Scientist: The target is ubiquitin-like protein 5: MIEVVCNDRLGKKVLVKCNTDDTIGDLKKLIAAQTGTHWNKIVLKKWYTIFKDHVSLGDYEIHDGMNLELYYQ

The starting binder is an antibody Fv: VH: QVQLVQSGAEVKKPGSSVKVSCKASGGSFKGKWMNWVRQAPGQGLEWMGGILPLLGDTSYAQKFQGRVTITADKSTSTAYMELSSLRSEDTAVYYCARLIGPVNSISNVLDVWGQGTTVTVSS VL: QSVLTQPPSASGTPGQRVTISCSGSSSNIGASGVNWYQQLPGTAPKLLIYDNNKRPSGVPDRFSGSKSGTSASLAISGLQSEDEADYYCAAEDKSEKVSVFGGGIKLTVL

Co-folded model of the target and the binder:
Amino acid sequence: MIEVVCNDRLGKKVLVKCNTDDTIGDLKKLIAAQTGTHWNKIVLKKWYTIFKDHVSLGDYEIHDGMNLELYYQ
Amino acid sequence: QVQLVQSGAEVKKPGSSVKVSCKASGGSFKGKWMNWVRQAPGQGLEWMGGILPLLGDTSYAQKFQGRVTITADKSTSTAYMELSSLRSEDTAVYYCARLIGPVNSISNVLDVWGQGTTVTVSS
Amino acid sequence: QSVLTQPPSASGTPGQRVTISCSGSSSNIGASGVNWYQQLPGTAPKLLIYDNNKRPSGVPDRFSGSKSGTSASLAISGLQSEDEADYYCAAEDKSEKVSVFGGGIKLTVL
């Protein structure tokens, strides 16, 4: 169990508890549940990486407390 | 402990290409960005681009667009930077550097640097 | 020239405090964390400060960083002769989607 910090463009933080074997799509669904958005409207980025839905958090080396950039499309 | 070891010095003619390698050891490779930064003699640091080896995502500085190609081989934990159409102004030390996003930070940092590869472009 | 602006040089005497500046814009320093790199003569750069004011393990606490608006500062207290080096600020530029560096500042310890 890890906690990921998702930061939107307005500086609001969405804190999500998840597992490293969850996919990015799973993480988006957890964010959607907290924010009331549709999960397929969510884009997650870090640096130049646009995270792809079917790749695991572990494969992207996303770790406990890591900050991600949160965008809505 | 992570180490980055680069290929040796190169002397090239204008109009040719150079390909510099950067082998990573002592840590994970595929999930971390590998960046290339150069430094001309007596000048500052200049970011060229980078790669995330996992799926091969790349990003390039506009100045080098069309001349730089960055690749990675996950099986050997080695990144490559190829610069084509070389000019005398491309004479520089070329560094690879690993990029991480530290815990509880939105910043991205170059935490480990290779030893540098000197490329000299002369006629 | 460089996207982030640093004065070309600074100097100080041993034991003193010196402050090294870095200026950017709302799209880089204003929007992302600032990192500082130290480059000793003839060596590769070394990470000194990240995320504005955080020190990696092994960096003495006499090095400190700060950020205000679109400007950043590196302060070195208790200046030592070993601190003579080039210092670079760096940030992500969110508008251009690139990593940017300052032009570097040569610190001389007199």
């Amino acid at each position: 169990m890890i906690e990921v910090v998702c930061n939107d463009r307005l500086g609001k933080k969405v804190l999500v508890k998840c597992n490293t074997d969850d996919t990015i799509g799973d993480l988006k669904k957890l964010i959607a549940a907290q924010t009331g958005t549709h999960w397929n409207k969510i884009v997650l980025k870090k640096w130049y990486t646009i995270f792809k839905d079917h790749v695991s958090l572990g494969d992207y080396e996303i770790h406990d407390g890591m900050n991600l950039e949160l965008y809505y499309q | 402990q992570v180490q980055l070891v680069q290929s040796g010095a190169e002397v090239k003619k204008p109009g040719s290409s150079v390909k510099v390698s950067c082998k990573a050891s002592g840590g994970s490779f595929k999930g971390k960005w590998m960046n290339w930064v150069r430094q001309a003699p007596g000048q500052g640091l200049e970011w060229m681009g980078g790669i995330l080896p996992l799926l091969g995502d790349t990003s390039y500085a506009q100045k080098f667009q069309g001349r730089v190609t960055i690749t990675a081989d996950k099986s050997t934990s080695t990144a490559y930077m190829e610069l084509s159409s070389l000019r005398s102004e491309d004479t520089a030390v070329y560094y690879c550097a690993r990029l991480i996003g530290p815990v509880n930070s939105i910043s991205n940092v170059l935490d480990v640097w290779g030893q540098g590869t000197t490329v000299t472009v002369s006629s | 020239q460089s996207v982030l602006t640093q004065p070309p040089s600074a100097s100080g005497t041993p034991g003193q405090r010196v402050t090294i500046s870095c200026s950017g814009s709302s799209s880089n320093i204003g929007a992302s964390g600032v990192n500082w790199y130290q480059q000793l003569p003839g060596t590769a750069p070394k990470l000194l400060i990240y995320d504005n004011n955080k020190r990696p393990s092994g960096v003495p606490d006499r090095f400190s960083g700060s950020k205000s608006g679109t400007s950043a500062s590196l302060a070195i207290s208790g200046l030592q002769s070993e601190d003579e080096a080039d210092y670079y600020c760096a940030a992500e530029d969110k508008s251009e989607k690139v990593s940017v560096f300052g032009g570097g500042i040569k610190l001389t310890v007199l």

Where do they meet?

Colleague: Numbering each chain sequentially, the site centres on target loop residues W47 and Y48, surrounded by heavy-chain W33, CDR-H3 and CDR-L3. Heavy-chain K30 and K32 form salt bridges with target D59 and E61, while heavy-chain L52 and L54 cover target Y60. All structures and outcomes here are computed predictions, and real binding may differ.

Scientist: Taking the best design so far as the parent each time, what does light-chain E92D+K97E do?

Colleague: Computed binding goes up, and this mutant becomes the parent. In CDR-L3, K97 holds a positive charge near target K45; glutamate turns that likely repulsion into a salt bridge, though it gives up contact with target Y48. The shorter D92 trades packing against target W47 for a hydrogen bond to Y48, which heavy-chain N108 now also engages. Either replacement could contribute.

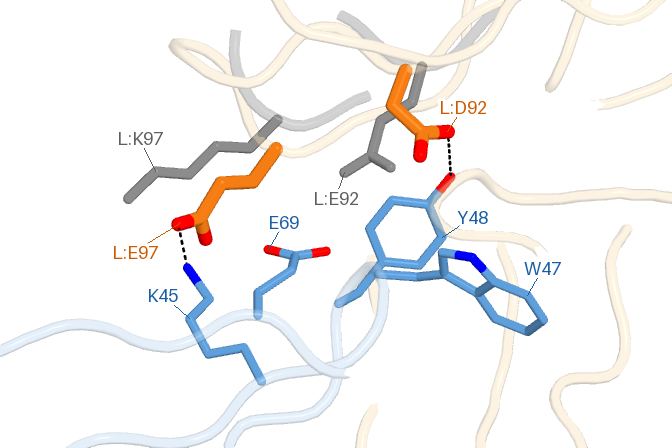
Light-chain E92D+K97E, with old side chains gray, new ones orange, and target K45, W47, Y48 and E69 blue. Each close-up shows one of several predicted models, with close polar atoms joined by dashes; some don't hold up in repeat predictions, and the text doesn't count them.

Scientist: And heavy-chain S28G+N108S?

Colleague: It ranks about the same, so the parent stays. G28 in CDR-H1 loses the hydrogen bond to target E61. S108 in CDR-H3 lets go of target Y48 but still rests against W47. Neither lost hydrogen bond seems indispensable.

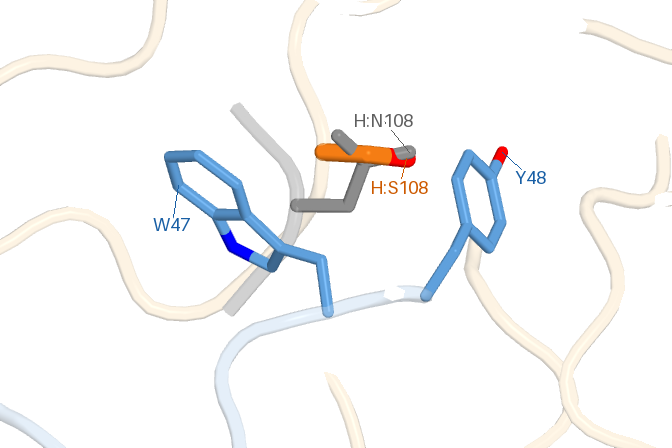
Heavy-chain N108S beside target W47 and Y48.

Scientist: What about heavy-chain G31T+L52I?

Colleague: That mutant ranks worse. G31 in CDR-H1 bonds to target E61 through its backbone; threonine also bonds to E61 and adds packing against it and Y60. However, I52 in CDR-H2 keeps only target T49, losing Y60, and heavy-chain K32, W47 and L54 each lose packing. Branching close to the backbone may fit poorly at either position.

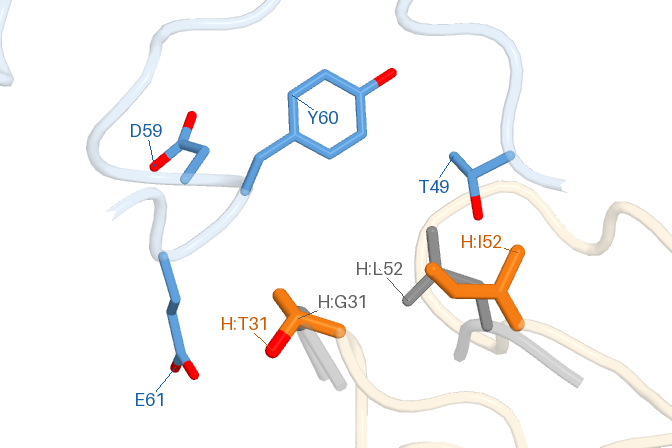
Heavy-chain G31T+L52I with target T49, Y60 and E61.

Scientist: How does heavy-chain N35F+S107I fare?

Colleague: Computed binding drops. F35 in CDR-H1 lies against target Y48, which asparagine only grazes, but I107 in CDR-H3 loses serine's backbone hydrogen bond to target W47. A bulkier side chain may pull that backbone out of position.

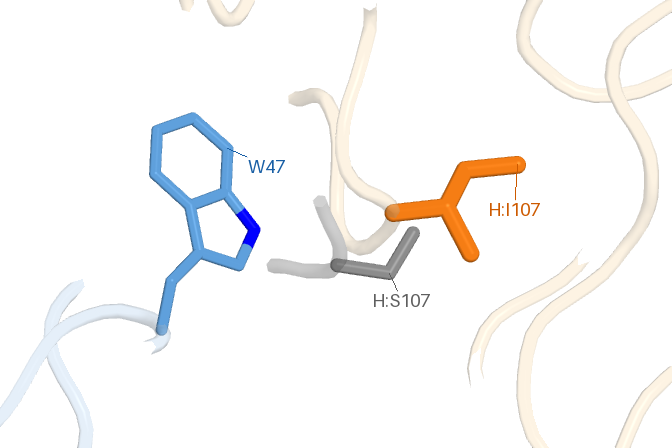
Heavy-chain S107I beside target W47.

Scientist: Heavy-chain S28N + light-chain V98Y?

Colleague: This ranks below the parent. N28 keeps the hydrogen bond to target E61 and adds packing, while position 98 in CDR-L3 hardly reaches target Y48 either way. Those contacts don't explain the decline, but the loss of light-chain K94's salt bridge to target E69 might.

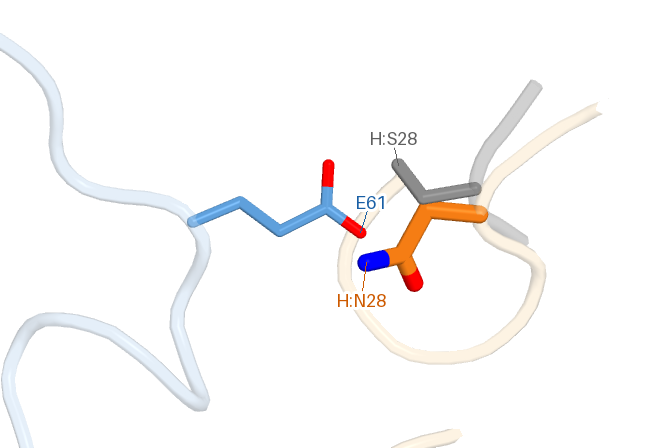
Heavy-chain S28N beside target E61.

Scientist: What happens with heavy-chain S105F+S107L?

Colleague: Computed binding goes down. These CDR-H3 serines make backbone hydrogen bonds to target K46 and W47. In their place, F105 lies against target K46, T49, F51, Y60 and M66, and L107 against target Y48. The antibody shifts, and heavy-chain G31 loses its bond to target E61. The added hydrophobic contact apparently cannot make up for the disturbed arrangement.

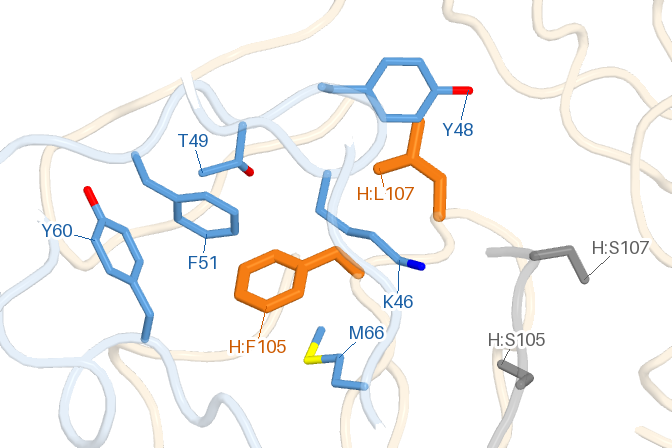
Heavy-chain S105F+S107L near target K46, Y48, F51 and Y60, with the parent laid onto the mutant's pose.

Scientist: And heavy-chain D57L+N104T?

Colleague: It ranks far worse. In the parent, D57 in CDR-H2 has no consistent target contact, whereas N104 in CDR-H3 hydrogen-bonds to the backbone of target G65 and to N67. The mutant cannot be placed reliably, so its contacts are unknown. Losing the asparagine is the likelier cause, though unproven.

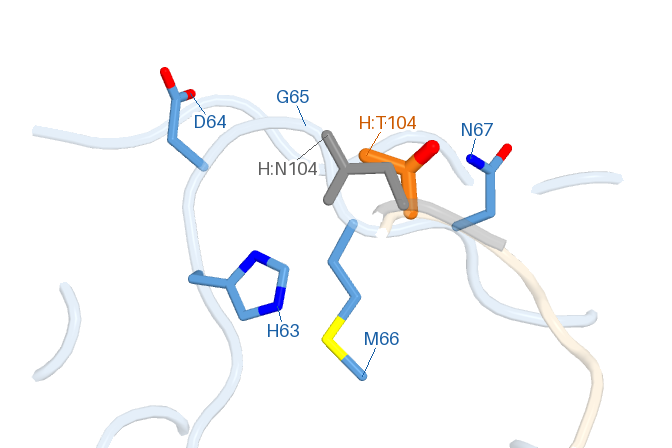
Heavy-chain N104T with target G65, M66 and N67.

Scientist: What does heavy-chain G31R + light-chain S99L give?

Colleague: Lower computed binding. R31 replaces glycine's backbone bond with salt bridges to target D59 and E61, and L99 in CDR-L3 gains a backbone bond to target Y48, while heavy-chain K32 loses packing against target E61. Such mostly favorable contacts leave the result unexplained. Perhaps the loop needs glycine's flexibility, and its lysines already satisfy those acids.

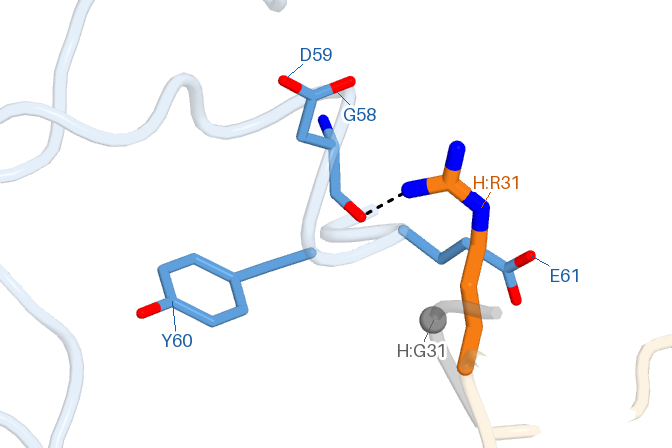
Heavy-chain G31R with target D59, Y60 and E61.

Scientist: How about heavy-chain K30R+S107Y?

Colleague: The mutant ranks worse. Arginine keeps the charge at position 30 in CDR-H1 but loses the salt bridge to target D59, and Y107 gives up the backbone bond to target W47. Heavy-chain N108 also parts from target Y48, and light-chain K94's bridge to target E69 breaks, suggesting a wider disturbance.

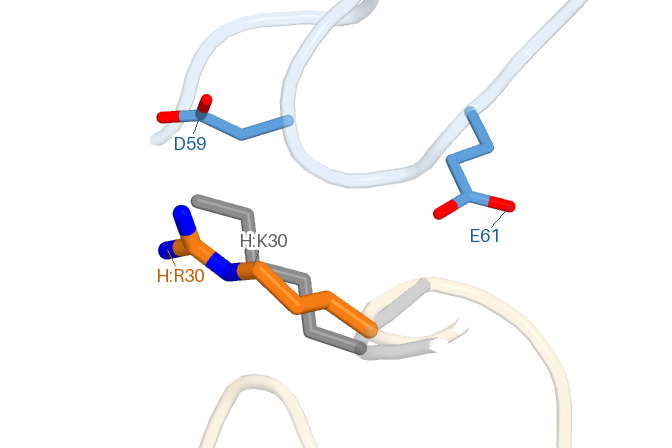
Heavy-chain K30R with target D59 and E61.

Scientist: Heavy-chain L54N+N104L?

Colleague: Computed binding falls sharply, and no dependable pose emerges. N54 puts a polar group where CDR-H2's leucine covers target D59 and Y60, while L104 lacks the amide that bonds to target G65's backbone. Both mismatches could matter.

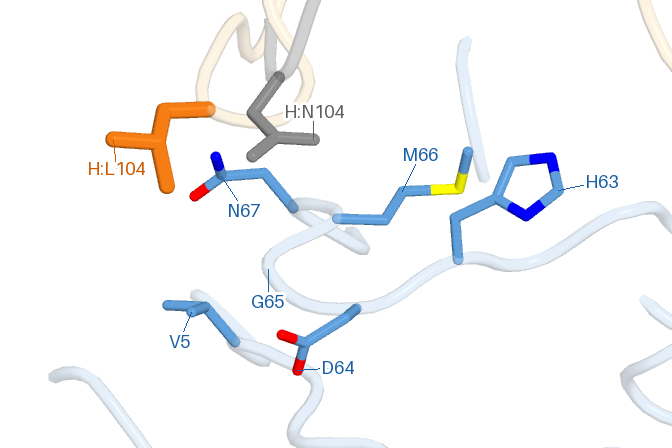
Heavy-chain N104L with target H63, G65, M66 and N67.

Scientist: What about heavy-chain G31Y+S59M?

Colleague: That ranks far worse, with the antibody's placement uncertain. In the parent, G31 bonds to target E61 and S59 in CDR-H2 sits against target Y48. Larger side chains may crowd either spot, consistent with the other replacements of G31.

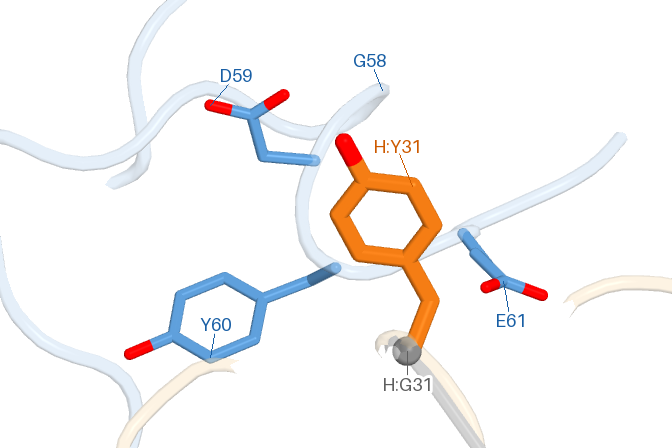
Heavy-chain G31Y laid onto the parent's pose, near target D59, Y60 and E61.

Scientist: And heavy-chain L54I+L99P?

Colleague: This one ranks better, and both replacements carry forward. I54 still covers target D59 and Y60, and P99, at the base of CDR-H3, still meets target W47. Further along that loop, V103 gains packing with target W47 and a backbone bond to H63, and heavy-chain N104 reaches target M66. Proline's restricted backbone may shape the loop favorably, although its effect isn't isolated.

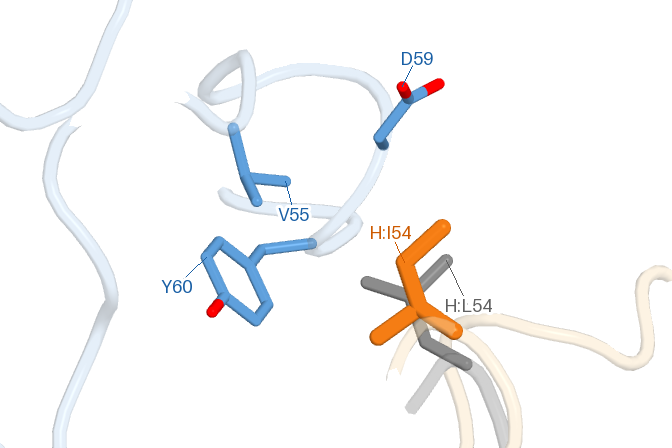
Heavy-chain L54I with target V55, D59 and Y60.

Scientist: What does heavy-chain V103I + light-chain V98T do?

Colleague: Computed binding is essentially unchanged, and the parent stays. I103 keeps valine's contacts with target W47 and H63, and T98 remains at the fringe of target Y48. Both positions seem to tolerate similarly shaped residues.

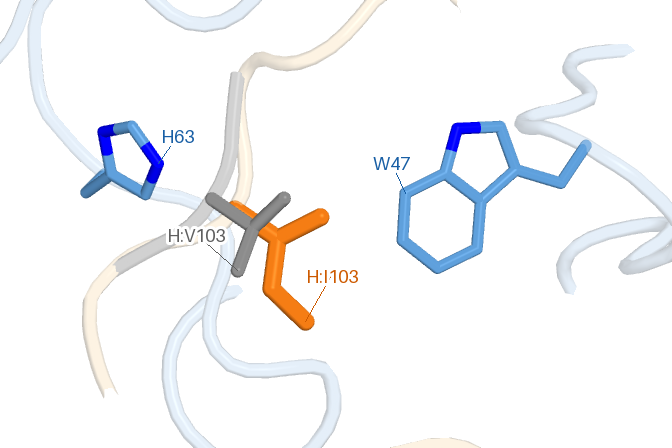
Heavy-chain V103I with target W47 and H63.

Scientist: Heavy-chain N108G + light-chain S99T?

Colleague: It ranks much worse and yields no trustworthy pose. Glycine removes a side chain that touches target W47 and Y48, whereas light-chain S99 only brushes Y48. Since serine is tolerated at heavy-chain 108 in an earlier parent, lost packing or a looser loop seems likelier to matter than the lost hydrogen bond.

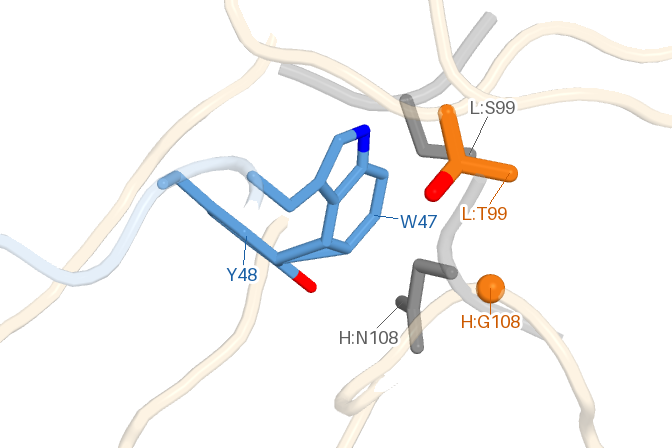
Heavy-chain N108G + light-chain S99T with target W47 and Y48.

Scientist: How does heavy-chain S105F+N108K compare?

Colleague: Computed binding goes far down, and the new contacts cannot be assigned with confidence. The parent's S105 makes backbone bonds to target K46 and W47, and its N108 nestles against target W47 and Y48. Phenylalanine may displace the loop, while lysine may bring too much length and charge beside those rings.

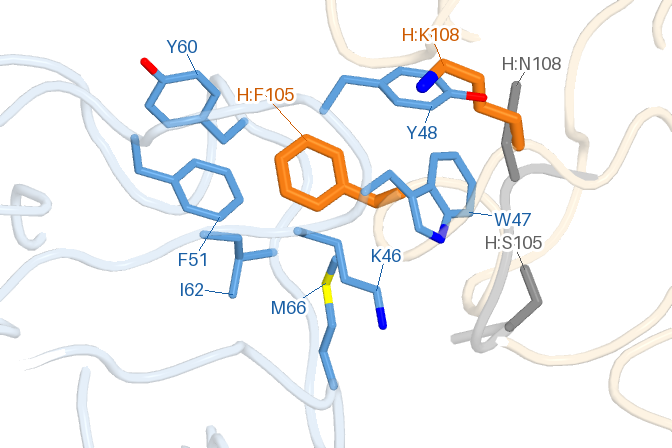
Heavy-chain S105F+N108K laid onto the parent's pose, near target K46, W47, Y48 and F51.

Scientist: And heavy-chain N108G + light-chain D92Q?

Colleague: It ranks far below the parent. G108 loses hold of both target rings, and the longer, neutral Q92 switches from target Y48 to W47. Heavy-chain P99 and V103 also lose packing with target W47, and heavy-chain N104 its bond to target N67's backbone. That fits a loosened CDR-H3, though N108G never appears alone.

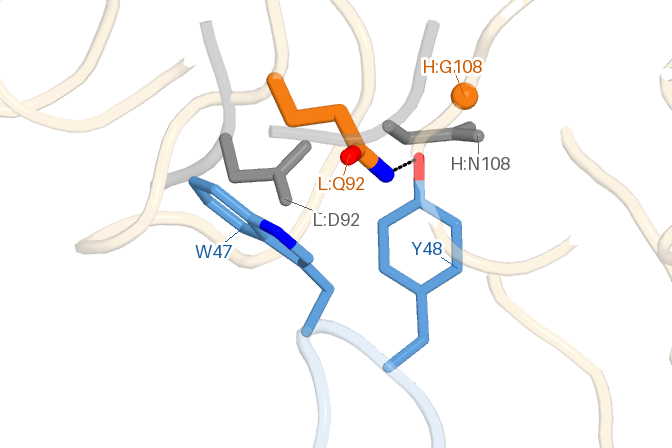
Heavy-chain N108G + light-chain D92Q with target W47 and Y48.

Scientist: What about heavy-chain S28T+I54L?

Colleague: Computed binding rises, making this the parent. T28 keeps a hydroxyl and the hydrogen bond to target E61, and the restored L54 covers target D59 and Y60 as isoleucine does. Heavy-chain V103 loses its backbone bond to target H63, so the contacts offer no clear reason for the gain.

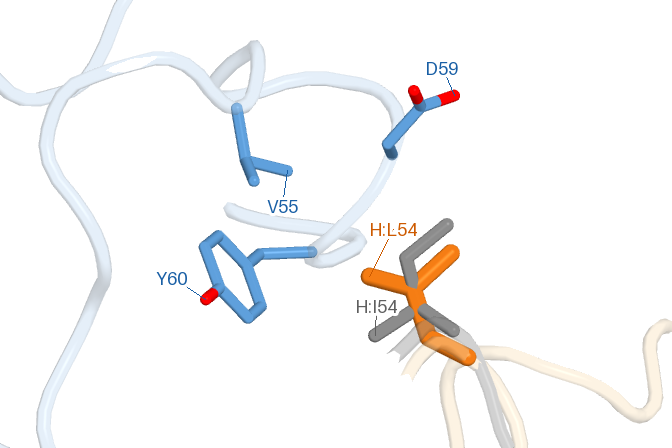
Heavy-chain I54L with target V55, D59 and Y60.

Scientist: Which design ranks best overall?

Colleague: That one, which ranks far better than the start. It carries heavy-chain S28T+L99P and light-chain E92D+K97E: VH: QVQLVQSGAEVKKPGSSVKVSCKASGGTFKGKWMNWVRQAPGQGLEWMGGILPLLGDTSYAQKFQGRVTITADKSTSTAYMELSSLRSEDTAVYYCARPIGPVNSISNVLDVWGQGTTVTVSS VL: QSVLTQPPSASGTPGQRVTISCSGSSSNIGASGVNWYQQLPGTAPKLLIYDNNKRPSGVPDRFSGSKSGTSASLAISGLQSEDEADYYCAADDKSEEVSVFGGGIKLTVL

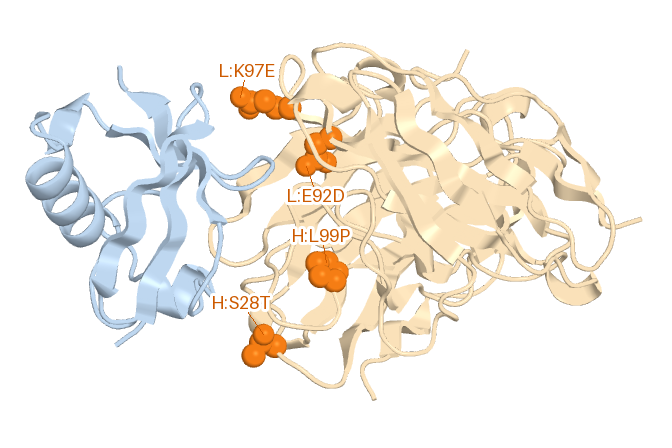
The final complex, with the target pale blue, the binder pale orange, and side chains that differ from the start as orange spheres.

Scientist: So what does this target want from a binder?

Colleague: The predictions favor enclosing target W47 and Y48 with heavy-chain W33, P99, V103 and N108 and light-chain D92, combining aromatic and compact nonpolar packing with short hydrogen-bonding side chains. Around that core they favor complementary charges: light-chain E97 and K94 opposite target K45 and E69, and heavy-chain K30 and K32 opposite target D59 and E61. Target Y60 suits aliphatic partners at heavy-chain 52 and 54.

In the heavy chain, they also favor threonine at 28, glycine at 31, asparagine at 104 to bond with the target's backbone, and small serines at 105 and 107. Because the replacements come in pairs, these individual preferences are inferences. The features to avoid appear to be a positive charge facing target K45, glycine or lysine at heavy-chain 108, and bulk at heavy-chain 31, 105 or 107, even when it adds contacts.